The target is the endoribonuclease YbeY from Spirochaetota.

Target sequence: MCNVEIMNQTSYQIRNIEKLIENVLNLLKYEEETEVSIVFSDNKMIQELNLKYRNKDYPTDVLSFPAEMDHFLGDIVISLEKAKEQGEDFKKEVEMLLVHGLLHLLGYDHETNEEDYEKMMSLQNELLEKKSEDITIQ

Starting nanobody, numbered sequentially along the chain: QVQLQESGGGLVQAGGSLRLSCAGSGRFSYVWRMAWFRQAPGKEREFVSSIIWVIGITVYRDSVKGRFTIARDNAANAVYLQMNSLKPEDTAVYYCAAYDILEREYYWGQGTQVTVSS

Here is the predicted structure of the unmutated complex.
């Protein structure tokens, strides 16, 4: 069971986030009770965070901040503005960014190891193919 | 380095309220999240509440939702925990923590005792 805290700083209405996250965690065989926090932002907000915490002055699509503690995975920040700009399908792009951010919180990204990166991307694609929950965006 | 000092603990009757304060000093440039933890005798330290320092998004342990409120004052480098409807099971030492994302380390205060009598 995963408690999902959502702060939506945009005018979009997004539903079913908790069910998607729980579905993905079940596919990963993650059985601990946990929490995750999700922020939906615009490009300005995520660019400011990217500059402050990553020293990169551009609006990225997603940032993940692992909590590194038991029962709380951490925070995922997604620019819905960037997702709409770059995705062919807005809903599917946001779903992909959510899964990507979640995998990062679970420790699947190893920046200096191409094998671990490809393993993460392969797992991401498998999860997106196998999931049975979809979000809605209005 | 971040340095944290808690205050506001004490003895209170069940159903009562306390407000904890955490005064921070040092470098807050890379603090991503401020948090309250607590530790009862013979138990492991457990998460209570947290706030994303620059954005203000809050997270609460289920058992305190609706009773506790975390707040921040970025100008004062301070975080607070308003604890209402206190129960004996809330008795613990409460710790303030700051997560520095650059160093990937938690910095901790010394703790403040909260005792809730029945």
């Amino acid at each position: 069971m995963c408690n999902v805290e959502i702060m939506n700083q945009t005018s979009y209405q997004i539903r079913n986030i908790e069910k998607l996250i729980e579905n993905v965690l079940n596919l990963l065989k993650y059985e601990e009770e946990t929490e995750v926090s999700i922020v939906f932002s615009d490009n300005k907000m995520i660019q400011e965070l990217n500059l402050k915490y990553r020293n990169k002055d551009y609006p990225t699509d997603v940032l993940s901040f692992p909590a590194e503690m038991d029962h709380f995975l951490g925070d995922i920040v997604i620019s819905l503005e960037k997702a709409k700009e770059q995705g062919e399908d807005f809903k599917k792009e946001v779903e992909m960014l959510l899964v990507h951010g979640l995998l990062h919180l679970l420790g699947y990204d190893h920046e200096t190891n191409e094998e671990d990166y490809e393993k993460m991307m392969s797992l991401q694609n498998e999860l997106l193919e196998k999931k049975s929950e979809d979000i809605t965006i209005q | 380095q971040v340095q944290l000092q808690e205050s506001g603990g004490g003895l209170v009757q069940a159903g009562g309220s306390l407000r904890l304060s955490c005064a921070g000093s040092g470098r807050f440039s890379y603090v991503w999240r401020m948090a309250w933890f607590r530790q009862a005798p013979g138990k492991e330290r457990e998460f209570v509440s947290s706030i994303i320092w620059v954005i203000g998004i809050t997270v609460y342990r289920d058992s305190v939702k609706g009773r506790f409120t975390i707040a921040r004052d970025n100008a004062a480098n301070a975080v607070y925990l308003q604890m209402n409807s206190l129960k004996p099971e809330d008795t613990a030492v409460y710790y303030c923590a700051a997560y520095d994302i650059l160093e990937r380390e938690y910095y901790w205060g010394q703790g403040t005792q909260v005792t809730v009598s029945s």

All structures here are predicted, and every change in binding is computed from them rather than measured.

## Mutant 1: I57T

Binder residue I57, in CDR2, rests against target M7 and V39. Replacing it with the smaller, more polar threonine leaves the ranking about the same, so the starting design remains the reference, the best design so far. T57 keeps the M7 contact but loses V39, while binder D62 gains a hydrogen bond to target N3. The lost packing may be minor, or offset by that bond.

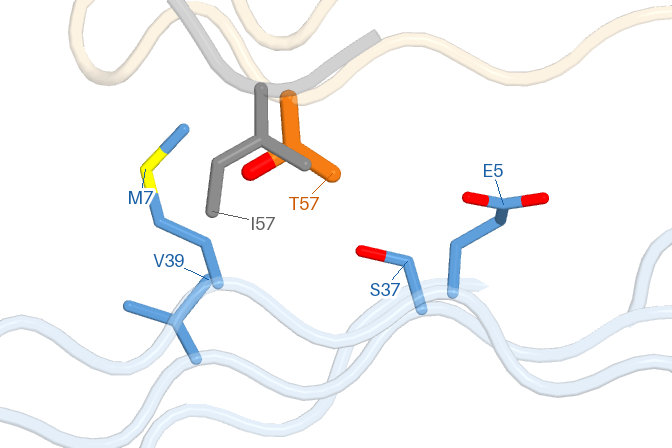
I57T beside target E5, M7, S37 and V39, with the old side chain gray, the new one orange and target residues blue. These views use one predicted model apiece and draw its polar contacts as dashes; the text goes by what most predictions agree on, which may be fewer bonds.

## Mutant 2: W32L

Leucine replaces W32 of CDR1, which lies against target Y53, F65 and D75 and hydrogen-bonds to D75. The mutant ranks worse. L32 still meets both aromatic residues but no longer reaches D75, a loss that a new contact between binder F47 and target F72 apparently cannot repay.

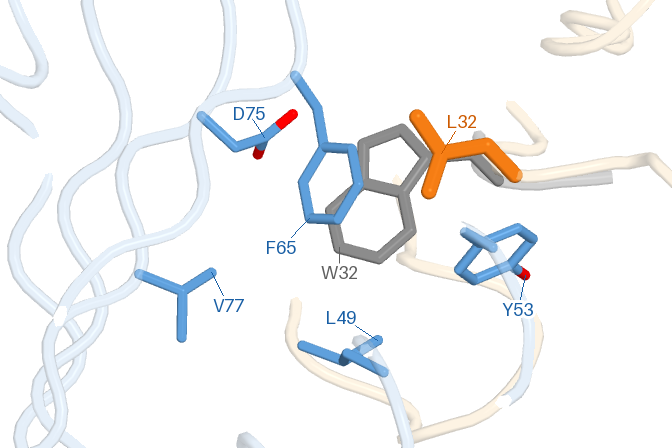
W32L among target L49, Y53, F65, D75 and V77.

## Mutant 3: V31T

V31, in CDR1, forms a backbone hydrogen bond to target Y53. Threonine, similar in shape but bearing a hydroxyl, is predicted to destabilize the complex. The backbone bond persists, so the contacts do not explain the result.

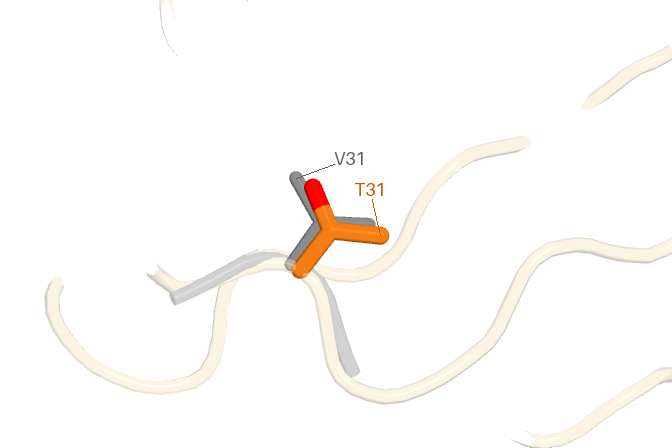
V31T, with no target residue near enough to draw.

## Mutant 4: I57V

This edit trims one carbon from binder I57, next to target M7 and V39. The mutant ranks about level with the reference and is not kept. Valine touches both residues, suggesting that the extra carbon contributes little.

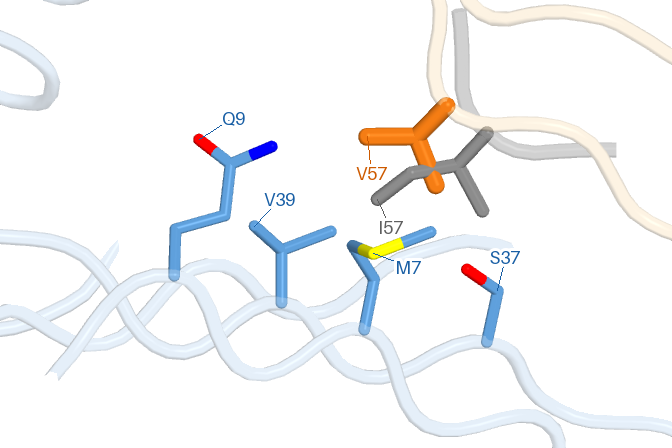
I57V beside target M7, Q9, S37 and V39.

## Mutant 5: R33D

R33 of CDR1 leans on target F72 and forms a salt bridge with target D75. With aspartate in its place, the design ranks far worse. No reliable binding pose emerges, so new contacts cannot be read. A likely cause is that reversing the charge turns attraction to D75 into repulsion.

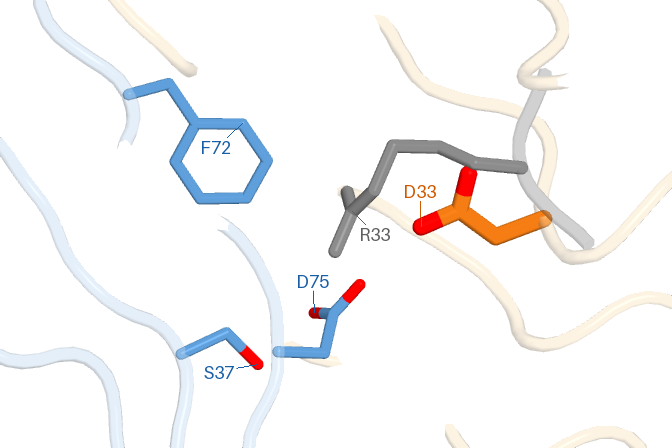
R33D with target S37, F72 and D75.

## Mutant 6: W32F

Phenylalanine keeps a ring at binder position 32, where tryptophan contacts target Y53, F65 and D75. The mutant underperforms in silico. As with leucine, Y53 and F65 stay in contact, D75 is lost, and binder F47 meets target F72. Aromatic character alone seems insufficient, since phenylalanine lacks both the reach of the indole and its NH donor.

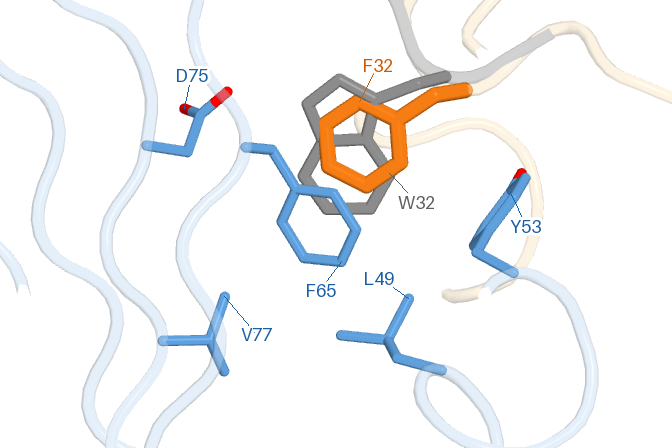
W32F among target L49, Y53, F65, D75 and V77.

## Mutant 7: Y99H

In CDR3, Y99 sits against E68 of a target loop. The histidine mutant ranks better and becomes the reference. H99 contacts the neighboring target residue A67 instead, and its smaller ring may fit this loop more comfortably.

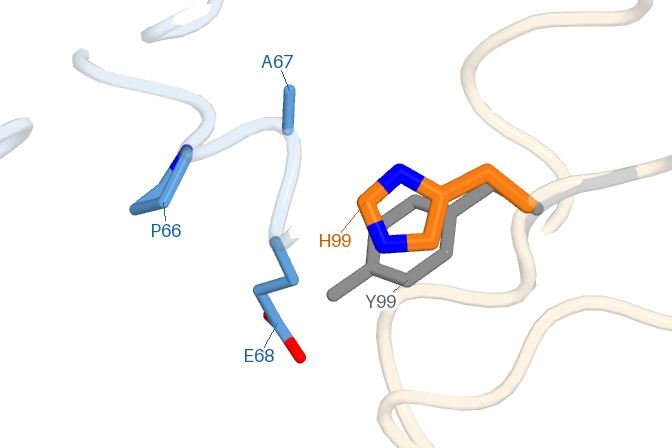
Y99H beside target P66, A67 and E68.

## Mutant 8: S29D

S29 of CDR1 makes a backbone hydrogen bond to target K52. Introducing aspartate is predicted to be roughly neutral, and the edit is set aside. The backbone bond remains and no salt bridge to the lysine appears, which may be why the added charge brings nothing.

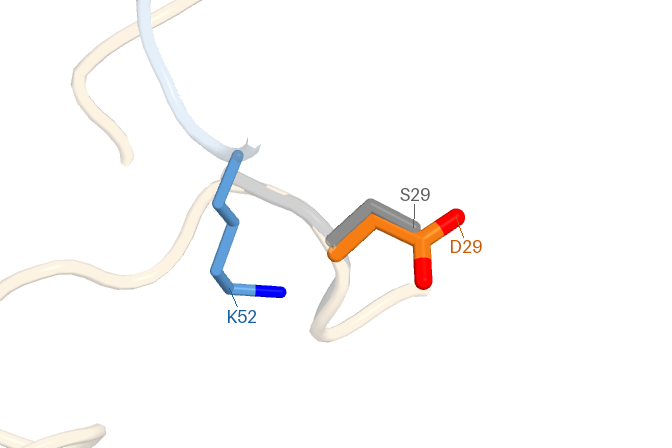
S29D near target K52.

## Mutant 9: R33K

Lysine preserves the positive charge of binder R33, the partner of target F72 and D75. The edit is predicted to destabilize the complex. K33 keeps the salt bridge but loses F72. Elsewhere, binder V54 and H99 gain contacts, while binder S29 and Y106 lose their hydrogen bonds to the target. Arginine's flat guanidinium group probably supplies a fit that charge alone cannot.

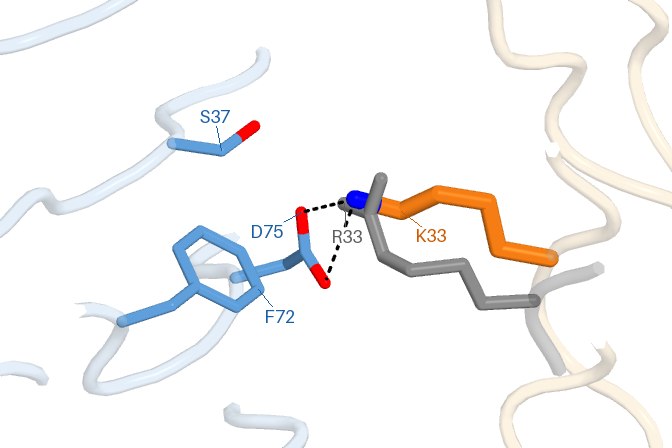
R33K with target S37, F72 and D75.

## Mutant 10: Y106F

Y106 of CDR3 lies along target A67, E68 and M69 and hydrogen-bonds to the A67 backbone. Removing its hydroxyl leaves the ranking essentially unchanged, and the reference stands. F106 gives up that bond and E68 but reaches target F72, which binder R33 releases. New hydrogen bonds, from binder R33 to target S37 and from binder H99 to the target P66 backbone, may compensate.

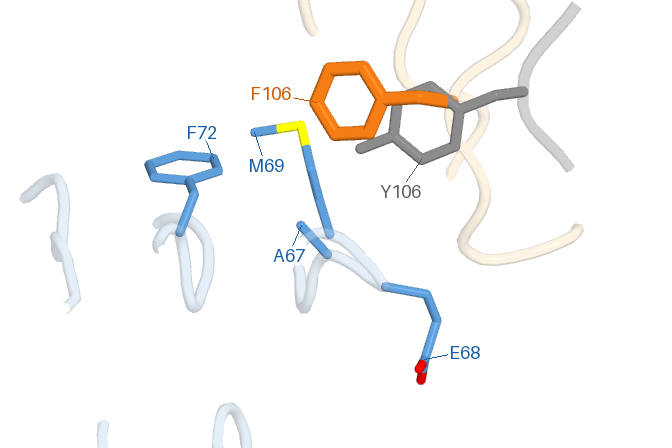
Y106F beside target A67, E68, M69 and F72.

## Mutant 11: I55N

Asparagine replaces I55 of CDR2, which nestles against M45 and L49 on a helical part of the target. The mutant underperforms severely in silico, and its placement on the target is too uncertain to interpret. A polar amide would plausibly be costly to bury against these nonpolar side chains.

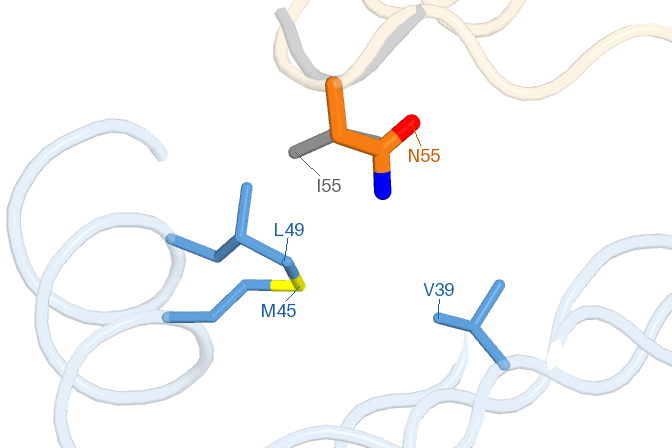
I55N laid onto the earlier design's pose, with target V39, M45 and L49.

## Mutant 12: W32V

In the current reference, binder W32 spans target L49, Y53, F65, D75 and V77, with its hydrogen bond to D75. Substituting valine is predicted to destabilize the complex greatly. V32 retains only Y53 and F65, and among other shifts, binder D62 comes near the like charge of target E5. Valine, the smallest replacement tried here, probably leaves the most space unfilled.

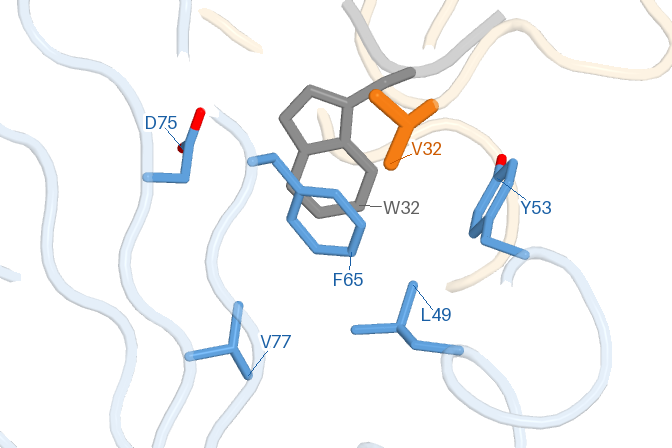
W32V among target L49, Y53, F65, D75 and V77.

## Mutant 13: I57Y

This edit puts a large aromatic residue at binder position 57, where isoleucine touches target M7 and V39. The mutant outperforms the reference in silico and takes its place, now carrying I57Y+Y99H. Y57 keeps M7, loses V39 and hydrogen-bonds to target E5, while binder I55 also meets M7. Tyrosine likely helps by combining a nonpolar ring with a hydroxyl that reaches farther than threonine's.

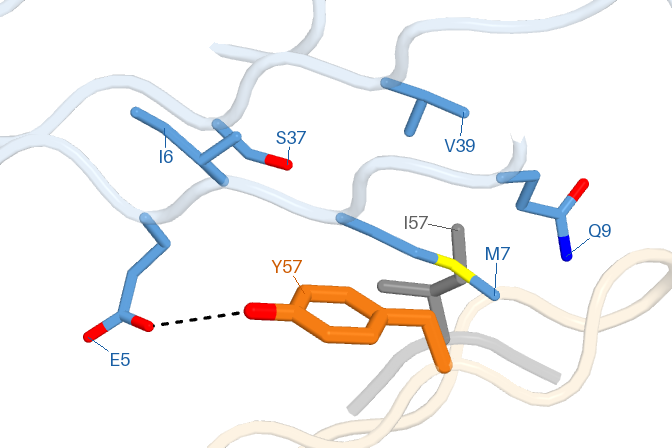
I57Y beside target E5, I6, M7, Q9, S37 and V39.

## Mutant 14: Y106R

Arginine replaces binder Y106, which covers target A67, E68 and M69 and bonds to the A67 backbone. The result ranks far worse. R106 preserves the hydrogen bond and the M69 contact but loses the packing against A67 and E68. Given that phenylalanine is tolerated, the ring appears to matter more than the bond.

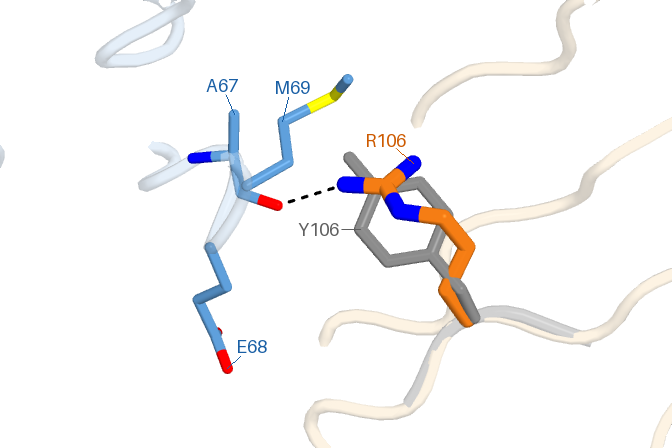
Y106R beside target A67, E68 and M69.

## Mutant 15: I52F

I52 of CDR2 only grazes target S37, V39 and D75. Enlarging it to phenylalanine is predicted to destabilize the complex strongly. F52 presses against target M7, V39 and D75, but binder I55 loses M7, and binder Y57 and Y106 lose their hydrogen bonds to the target. Although binder H99 gains a bond to the target P66 backbone, the added bulk seems to displace more useful interactions.

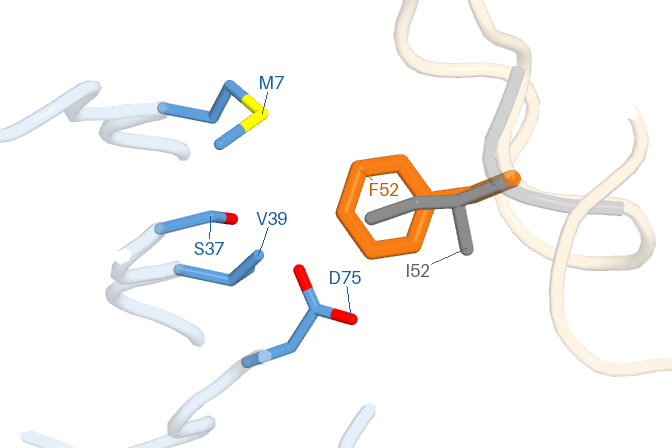
I52F with target M7, S37, V39 and D75.

## Mutant 16: Y30G

Glycine removes the side chain of Y30 in CDR1, which makes only glancing contact with target K52 and Y53. The edit is predicted to stabilize the complex and joins the reference. G30 still just brushes Y53, while binder Y57 gains contact with target I6 and binder H99 touches and hydrogen-bonds to target E68. The local contacts offer no explanation, though a more flexible loop might let the binder settle differently.

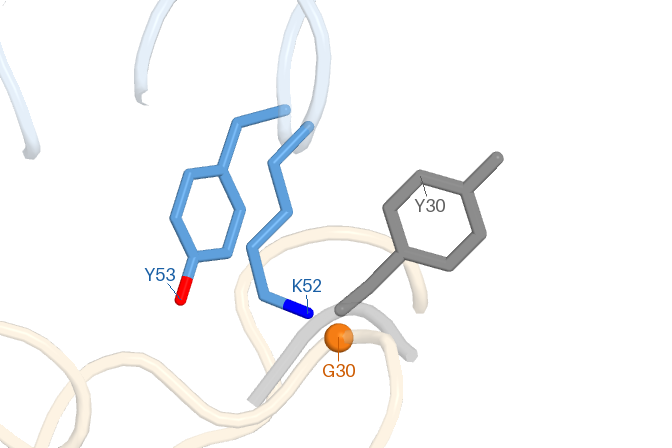
Y30G near target K52 and Y53.

## Mutant 17: I55F

Binder I55 now rests on target M7 and V39. With phenylalanine there, the design ranks far worse. F55 keeps both contacts and adds target M45 and L49, but binder H99 loses its hold on target E68. The ring may shift the binder enough to disturb CDR3. Together with I55N, this suggests that both size and polarity are constrained here.

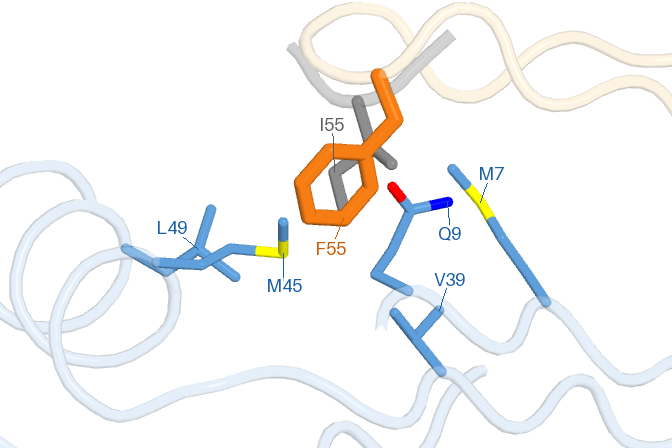
I55F among target M7, Q9, V39, M45 and L49.

## The resulting design

The best design carries Y30G+I57Y+Y99H. It ranks far better than the starting nanobody, and its interface is predicted with confidence.

Final sequence: QVQLQESGGGLVQAGGSLRLSCAGSGRFSGVWRMAWFRQAPGKEREFVSSIIWVIGYTVYRDSVKGRFTIARDNAANAVYLQMNSLKPEDTAVYYCAAHDILEREYYWGQGTQVTVSS

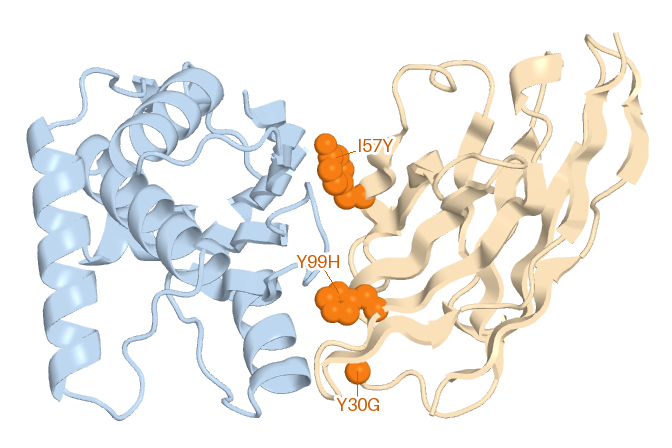
The whole final complex, with the target pale blue, the binder pale orange and side chains that differ from the start as orange spheres.

## What the target wants from a binder

The predictions favor an interface built on binder W32 and R33. Tryptophan fills the space by target Y53 and F65 while hydrogen-bonding to D75, and arginine pairs with that same aspartate while touching target F72. They also favor a medium-sized nonpolar side chain, isoleucine, at binder position 55 and an aromatic ring at position 106, against the target loop from A67 to M69.

Around this core, the preferred binder residues are tyrosine at 57, reaching target E5, histidine at 99, beside target A67 and E68, glycine at 30 and valine at 31. The edits to avoid are shrinking W32, replacing R33 even with lysine, adding polarity at 31 or 55, and exchanging the ring at 106 for arginine. Phenylalanine at 52 or 55 is also disfavored, because its extra local packing comes with lost interactions elsewhere in the modelled interface.